The target, a helix-turn-helix domain-containing protein from Anaerotignum: MFVFVLLYLAQQEQAHKKVFQKDLEQEFQISKATVSRMLSRMEKKNLVRRKGNGEDARFKWIIMTAYSRKMIPDLKKAEEQLECTVLDGFSKKDKDVLLSCIAKMEHNLLKSNK

The starting binder, a 73-residue minibinder: SSDEEAAEAIERLGLALVEAAVKESGSEDAEDEIEEAEEYLRSLKRKYSGSADDNIEFLIKAISLYKSIKIFN

This is the structural model for those sequences.
Amino acid sequence: MFVFVLLYLAQQEQAHKKVFQKDLEQEFQISKATVSRMLSRMEKKNLVRRKGNGEDARFKWIIMTAYSRKMIPDLKKAEEQLECTVLDGFSKKDKDVLLSCIAKMEHNLLKSNK
Amino acid sequence: SSDEEAAEAIERLGLALVEAAVKESGSEDAEDEIEEAEEYLRSLKRKYSGSADDNIEFLIKAISLYKSIKIFN
């Protein structure tokens, strides 16, 4: 999850948009409680912090630290390589075969659970 | 349908990958990471449904989720 949150923060920052906790709930379609716990864990790892004046959480937004900001180019490259590499050279028929194989692997896992 | 069966398989394999990554890393937040991943995988399945191309995108996102856990643990 952390990679997806950091890349989203970077994208929104480049678009000059502030990101609040509610924006993460909507973007990732996960609960408020889950986002709150995830953000707390990211803060402990020095990946994000909350910014804003005052004590009202409604007016605080989430930003990357200097530490995580340095990671963004490598995270973007790794994500792009995964997307390009997995899809490269795959025909529609190849994709159908891959998905069939994945379903068979899951079926075999269920059988071994006796 | 076969597309729905593949989406179910991707969701289950994605969660199994996450559980393996968390266990391998010895994460102190193992239960929270698994719950986050389970919620997100469920939301991705809803988003990427109905075609083979959608299921390939879902698979890529599940693999990225696994890699994200390994990077930060």
């Amino acid at each position: 999850m952390f990679v997806f949150v950091l890349l989203y923060l970077a994208q929104q920052e480049q678009a000059h948009k502030k990101v609040f906790q509610k924006d993460l709930e909507q973007e990732f379609q996960i609960s408020k409680a889950t986002v709150s716990r995830m953000l707390s864990r990211m803060e402990k790892k020095n990946l994000v912090r909350r910014k804003g004046n005052g004590e009202d959480a409604r007016f605080k937004w989430i930003i990357m630290t200097a530490y995580s900001r340095k990671m963004i180019p490598d995270l973007k490259k790794a994500e792009e390589q995964l997307e390009c590499t997995v899809l490269d050279g795959f025909s529609k028929k190849d994709k159908d075969v891959l998905l069939s194989c994945i379903a068979k692997m899951e079926h075999n896992l269920l059988k071994s659970n006796k | 349908s076969s597309d729905e069966e593949a989406a179910e398989a991707i969701e289950r394999l994605g969660l199994a990958l996450v559980e393996a990554a968390v266990k391998e890393s010895g994460s102190e937040d193992a239960e929270d990471e698994i719950e986050e991943a389970e919620e997100y995988l469920r939301s991705l399945k809803r988003k990427y449904s109905g075609s083979a191309d959608d299921n390939i995108e879902f698979l890529i996102k599940a693999i990225s989720l696994y890699k994200s856990i390994k990077i930060f643990n």

The binder meets the target with three helices. Helix 1 lies against target Ile102, Ala103 and Glu106. Helix 2 runs along target Phe28 to Arg41, presenting acidic side chains to Arg37 and Arg41. Helix 3 crosses the target's hydrophobic N-terminus and a surface that includes Leu75, Leu82 and Leu99. All structures and binding changes here are computed, with none measured in the laboratory. Each variant is built on the best design so far, the incumbent, and compared with it.

## Variant 1: E36P, A52H

Binder Glu36 packs against target Thr34 and Met38 and forms a salt bridge with Arg41; binder Ala52 grazes target Asp96 and Leu99. The pair yields parity in predicted affinity and is not kept. Pro36 gives up the bridge and Thr34 but reaches target Met1, His52 rests on Asp96 and Leu99, and binder Asp29 switches from target Arg41 to Lys45. Gains and losses may cancel.

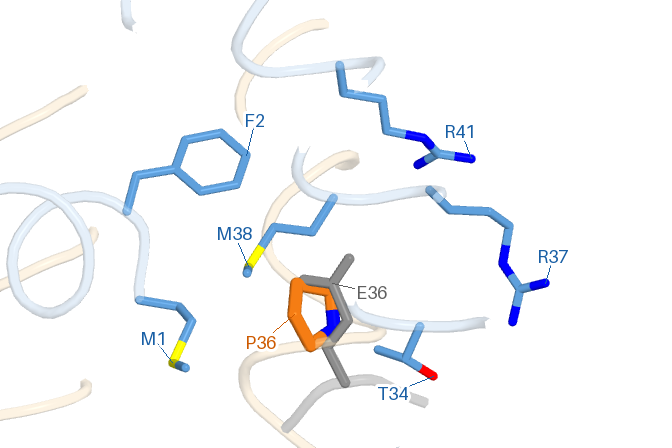
E36P near target Met1, Met38 and Arg41, with the old side chain gray, the new one orange and the target blue. Dashes in these pictures mark polar contacts in a single prediction; the description keeps to bonds found in a majority of the models.

## Variant 2: E39Q

Binder Glu39 touches target Ile30 and hydrogen-bonds to Ser31 and Thr34. Per the model, E39Q probably leaves recognition intact, and the incumbent stands. The amide retains the bonds to Thr34 and the Ser31 backbone, losing that to the Ser31 side chain, so charge seems dispensable here.

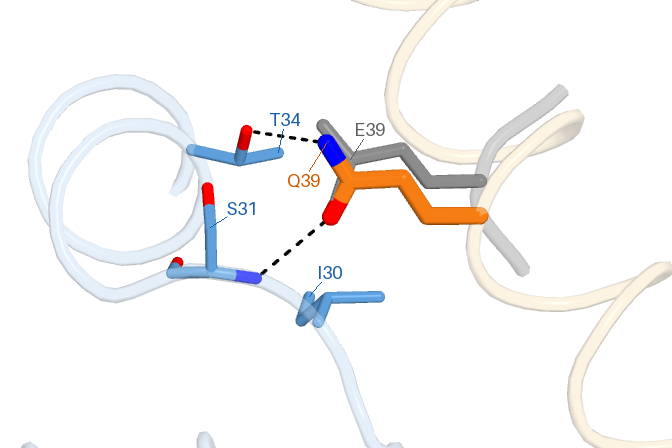
E39Q with target Ile30, Ser31 and Thr34.

## Variant 3: E8D, E36M, F72L

Binder Glu8 has no steady partner, Glu36 pairs with target Arg41, and Phe72 nestles among target Phe2, Val3, Leu6, Leu47 and Met71. The predicted outcome for binding is a steep decline, and the substitutions are dropped. No reliable complex emerges. Leucine may underfill the hydrophobic pocket, though its effect cannot be separated from the others.

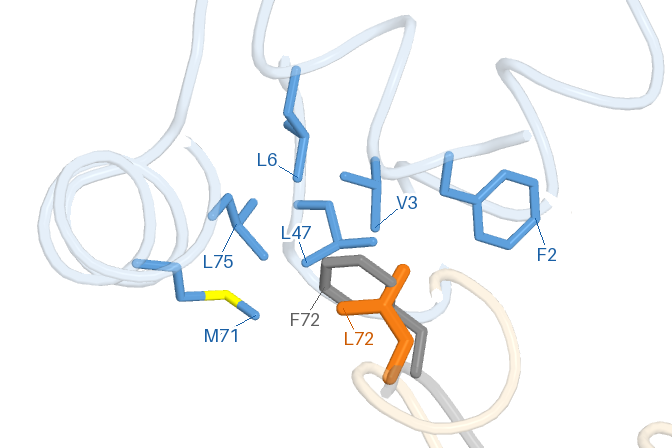
F72L among target Phe2, Val3, Leu6, Leu47 and Met71.

## Variant 4: R12I

Binder Arg12 lies against target Glu106 and forms a salt bridge with it. The binder bearing R12I is predicted to engage the target about as tightly as the incumbent, which stays. Isoleucine preserves the packing, suggesting that the bridge adds little.

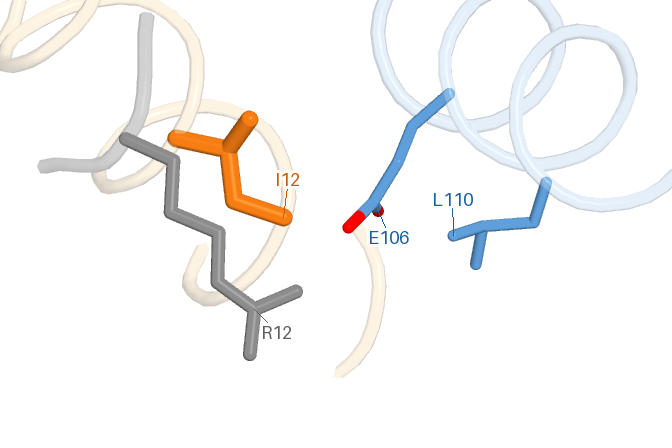
R12I near target Glu106 and Leu110.

## Variant 5: E36F, S68A

Binder Glu36 sits by target Thr34, Met38 and Arg41, while Ser68 hydrogen-bonds to the backbone of target Met1, Phe2 and Val3. Predicted affinity suffers a large loss, and neither substitution is retained. The model cannot place this binder with confidence. Alanine lacks the hydroxyl for those bonds, and phenylalanine may crowd its site.

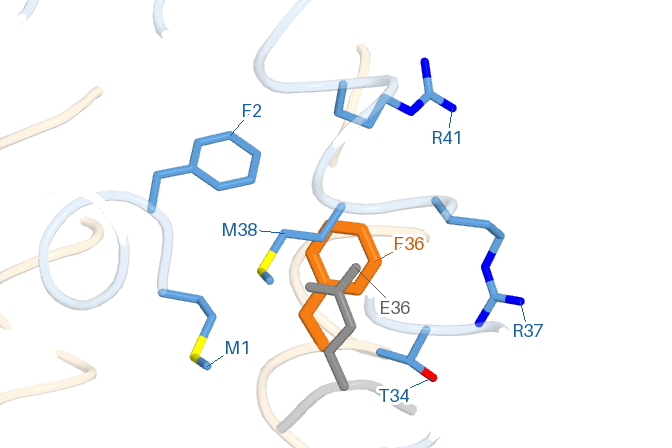
E36F near target Thr34, Met38 and Arg41.

## Variant 6: E39Q, Y40F

Binder Glu39 bonds to target Ser31 and Thr34, and Tyr40 lies on target Met1, Phe4 and Phe28. Per the model, the pair probably enhances recognition, and this variant becomes the incumbent. Gln39 behaves as before, and Phe40 keeps the same neighbors. Since E39Q alone is neutral, the gain probably involves removing a hydroxyl from nonpolar surroundings.

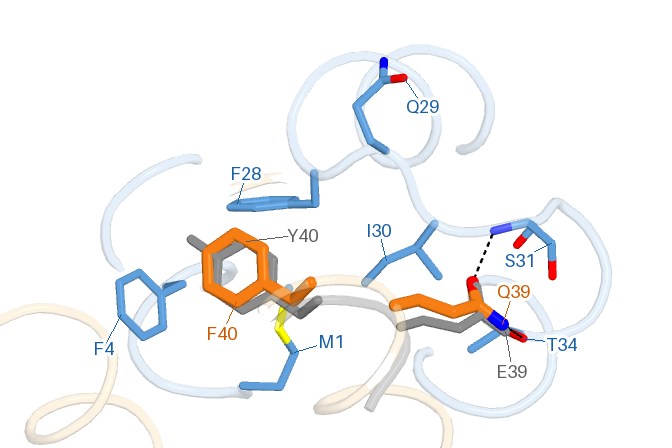
E39Q and Y40F with target Met1, Phe4, Phe28, Ser31 and Thr34.

## Variant 7: E33R, I60L, F72W

Binder Glu33 pairs with target Arg41, Ile60 touches target Leu82 and Glu83, and Phe72 occupies the pocket by target Leu6. The computed result is a sharp decline in binding, so the incumbent remains. With the pose uncertain, repulsion from Arg41 and an oversized tryptophan are only candidate explanations.

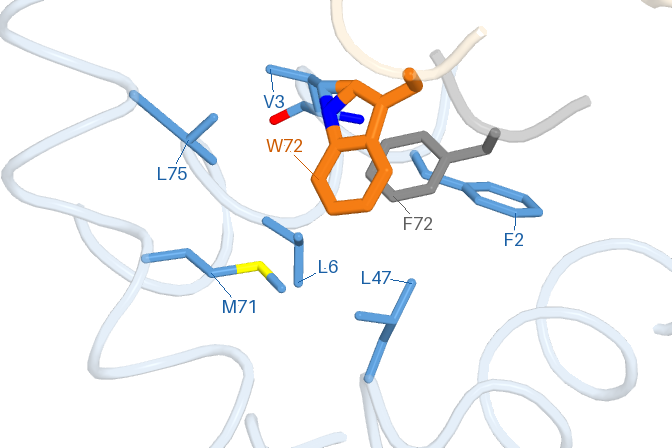
F72W among target Phe2, Leu6, Leu47 and Met71.

## Variant 8: A9K, L13K, Q39L

Binder Ala9 and Leu13 touch target Ala103 and Ile102, respectively, and Gln39 bonds to target Ser31 and Thr34. This binder is expected to engage far less tightly than the incumbent and is discarded. It finds no dependable placement, perhaps because the lysines bring charge to a nonpolar surface while leucine forfeits the hydrogen bonds.

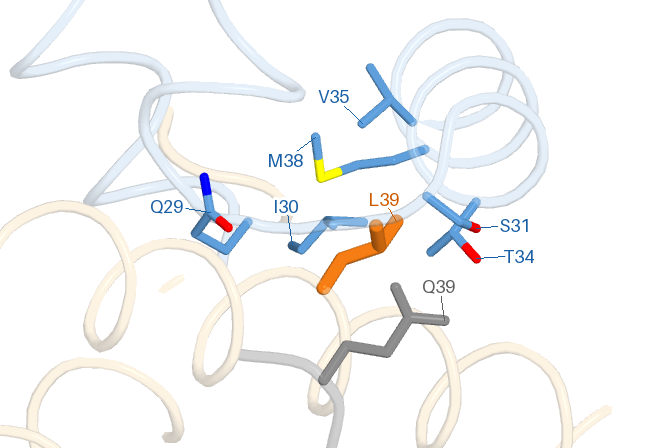
Q39L overlaid on the earlier design's pose, near target Ile30, Ser31 and Thr34.

## Variant 9: D53G, L59M

Binder Asp53 forms a salt bridge with target Lys95, and Leu59 rests on target Ile102. Predicted affinity falls steeply, and the pair is set aside. No trustworthy structure is available to explain this, although glycine removes the bridge and could loosen helix 3.

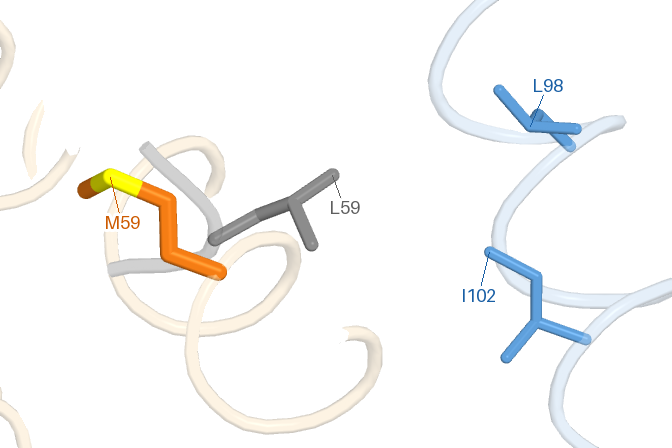
L59M near target Leu98 and Ile102.

## Variant 10: R12H

Binder Arg12 is still paired with target Glu106. According to the model, R12H probably improves recognition, and it is carried forward. Histidine hydrogen-bonds to Glu106, while binder Ala9 picks up target Ile102 and binder Leu13 picks up Met105. A compact polar side chain may seat helix 1 better than arginine or isoleucine does.

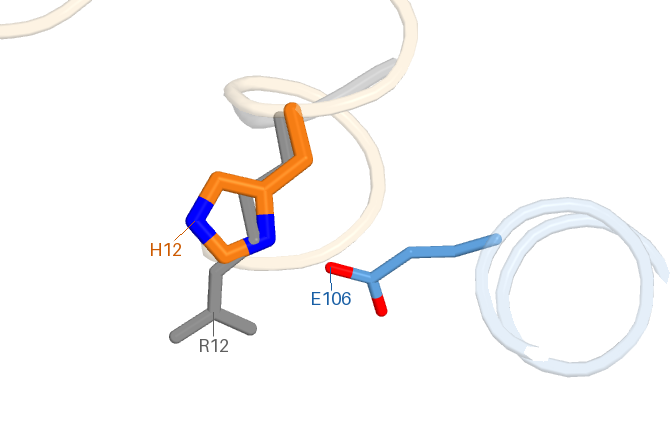
R12H beside target Glu106.

## Variant 11: K61I

Binder Lys61 leans on target Phe4. With isoleucine there, the predicted outcome for binding is a decline, so lysine stays. Ile61 still touches Phe4, but binder Leu13 loses target Met105, and binder Ser43 its bond to the target Phe28 backbone. These distant losses hint at a small shift in pose; the local contact explains nothing.

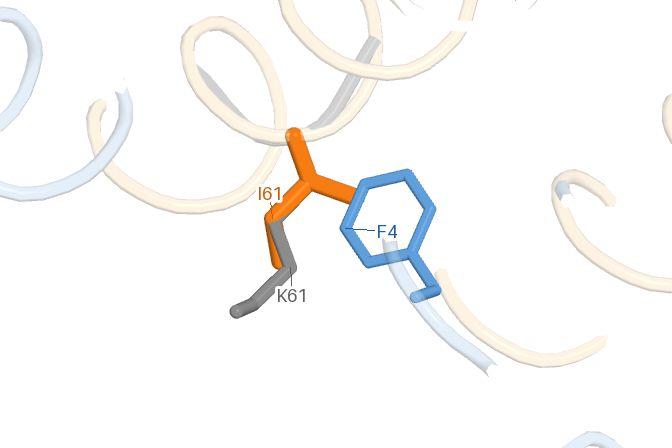
K61I beside target Phe4.

## Variant 12: L13Y

Binder Leu13 contacts target Ile102, Met105 and Glu106. The binder bearing L13Y engages less tightly than the incumbent in the model and is not adopted. Tyr13 holds no steady contact, and binder Ala9 loses target Ala103 while gaining a backbone bond to Glu106. The ring is probably too bulky for leucine's niche.

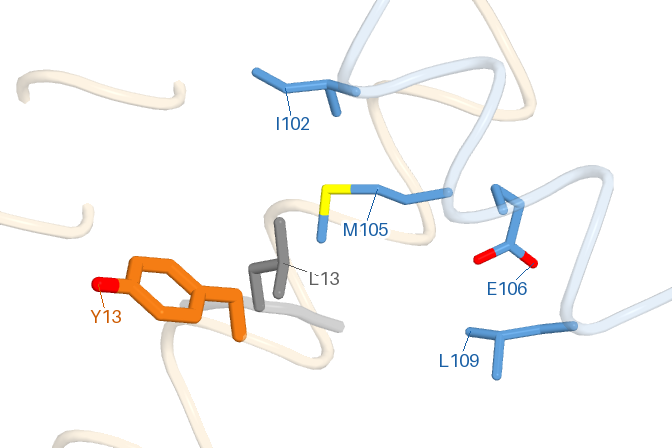
L13Y near target Ile102, Met105, Glu106 and Leu109.

## Variant 13: E35L, E36Y

Binder Glu35 and Glu36 form salt bridges with target Arg37 and Arg41, respectively. The variant shows a large loss of predicted affinity and goes no further. Its binding mode is unresolved. Removing both acids opposite the arginines is a plausible cause, as is the bulk of tyrosine.

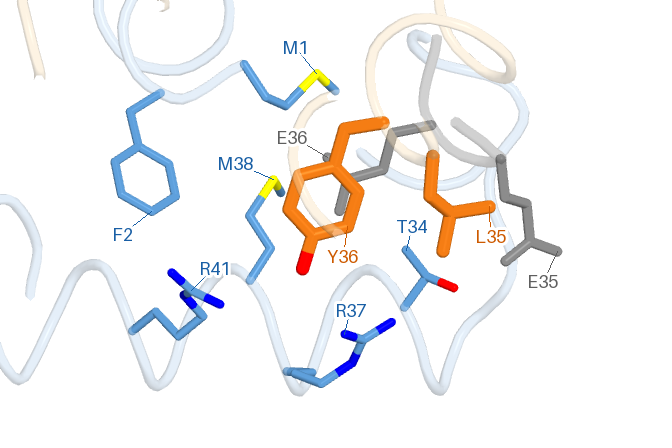
E35L and E36Y near target Arg37, Met38 and Arg41.

## Variant 14: A9M, E35D, Q39R

Binder Ala9 touches target Ile102, Ala103 and Glu106; Glu35 pairs with target Arg37; and Gln39 bonds to target Ser31 and Thr34. Per the model, the set probably impairs recognition, leaving the incumbent in place. Asp35 keeps its bridge, but Arg39 loses the hydrogen bonds. Met9 reaches target Met105 and Leu109, while binder Leu13 loses Ile102 and Met105, suggesting that helix 1 is displaced.

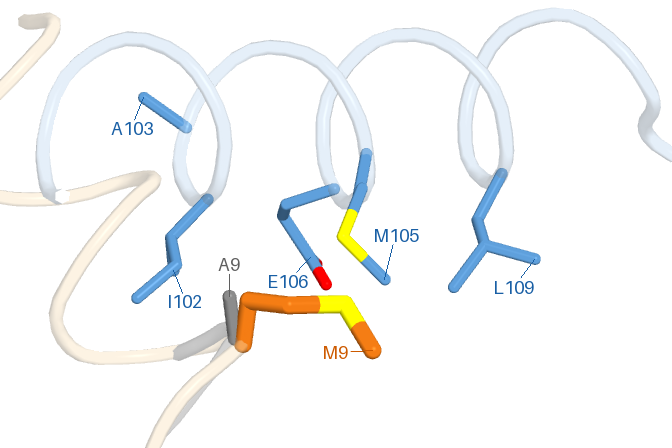
A9M near target Ile102, Met105, Glu106 and Leu109.

## Variant 15: L59F, I60L, S64L

Binder Leu59 touches target Leu98 and Ile102, and Ile60 touches target Leu82 and Glu83. Binder Ser64 lies on target Phe4 and hydrogen-bonds to Glu79. The predicted outcome is an improvement in binding, and all three substitutions join the incumbent. Phe59 keeps only Ile102 and Leu60 only Leu82, while Leu64 spans target Val3, Phe4, Glu79 and Leu82. The added nonpolar packing may outweigh the lost bond, but no substitution is tested alone.

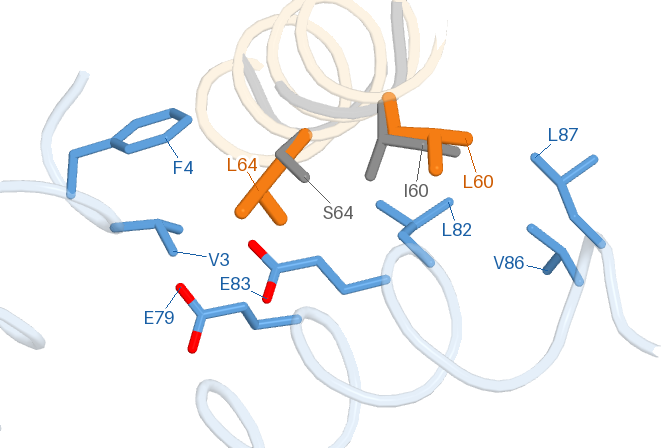
S64L and I60L with target Val3, Phe4, Glu79 and Leu82.

## Variant 16: E36K, F72Y

Binder Glu36 pairs with target Arg41, and Phe72 sits in the pocket lined by target Leu6 and Leu47. This binder is predicted to engage far less tightly than the incumbent, which is retained. No convincing pose is found. Lysine would face a like charge, and tyrosine would bring a hydroxyl into a hydrophobic pocket; either could be responsible.

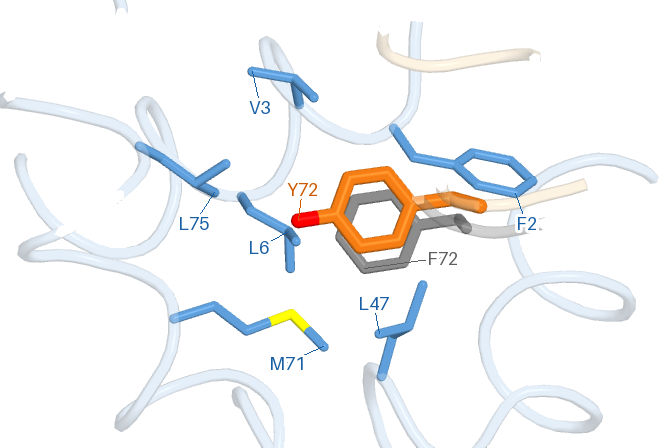
F72Y among target Phe2, Leu6, Leu47 and Met71.

## Variant 17: E36K, F59N, K67R

Binder Glu36 bridges to target Arg41, Phe59 rests on target Ile102, and Lys67 brushes target Leu82. Predicted affinity drops heavily, and none of the three is kept. The complex is again uncertain. The recurrence of E36K makes charge reversal a suspect, though a polar asparagine against Ile102 could also be costly.

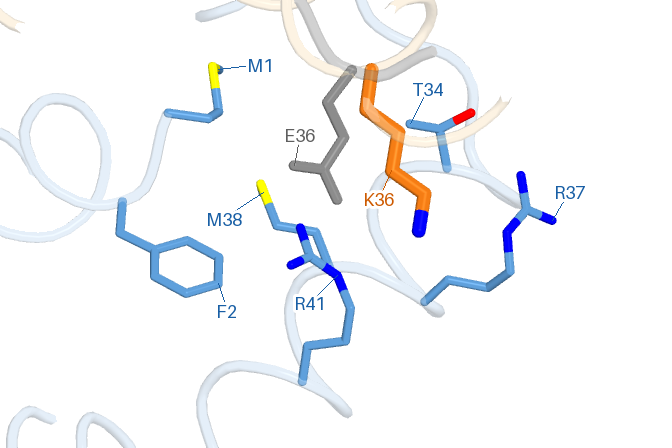
E36K overlaid on the earlier design's pose, near target Arg37, Met38 and Arg41.

## Variant 18: F40L

Binder Phe40 lies on target Met1, Phe4 and Phe28. In the model, F40L probably leaves recognition intact, and the incumbent is unchanged. Leucine reaches the same residues, so this patch appears to need nonpolar bulk without requiring a ring.

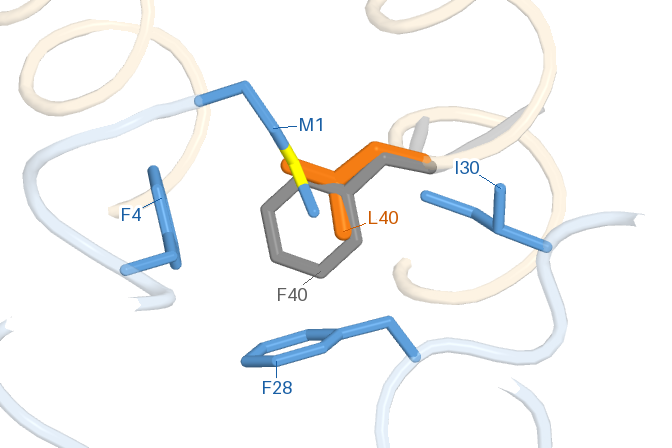
F40L with target Met1, Phe4 and Phe28.

## What the target asks of a binder

The best design is variant 15, which carries R12H, E39Q, Y40F, L59F, I60L and S64L and is predicted to bind far better than the start, through a confidently modelled interface.

Its sequence: SSDEEAAEAIEHLGLALVEAAVKESGSEDAEDEIEEAEQFLRSLKRKYSGSADDNIEFFLKAILLYKSIKIFN

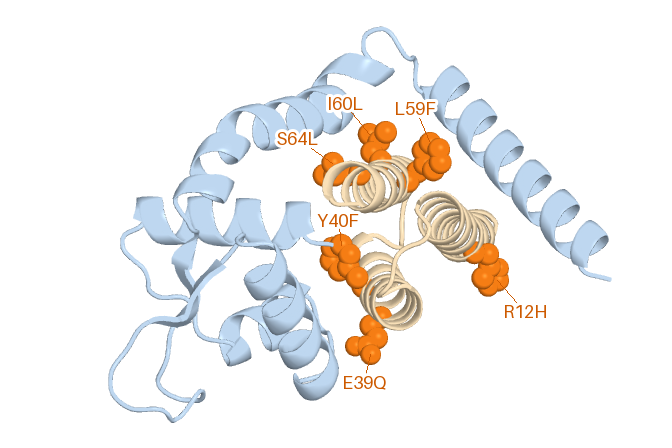
The final complex, with the target pale blue, the binder pale orange and the substituted side chains as orange spheres.

The predictions favor a hydrophobic center: phenylalanine or leucine at binder position 40 against target Met1, Phe4 and Phe28, and binder Phe59, Leu60 and Leu64, as a set, along target Ile102, Leu82 and Phe4. They also favor keeping binder Phe72 in its pocket and Ser68 against the target's N-terminal backbone, although both are altered only alongside other substitutions.

Around that center, the preferred binder has a small residue at 9, histidine at 12 for target Glu106, leucine at 13 and lysine at 61. Position 39 suits glutamine or glutamate, which bond to target Ser31 and Thr34, and acids on helix 2 complement target Arg37 and Arg41.

The predictions discourage tyrosine at binder position 13 and isoleucine at 61. On the weaker evidence of combined substitutions, they also argue against positive charge opposite the target's arginines, large side chains at 9 or 36, and any replacement of Phe72, even by a close relative.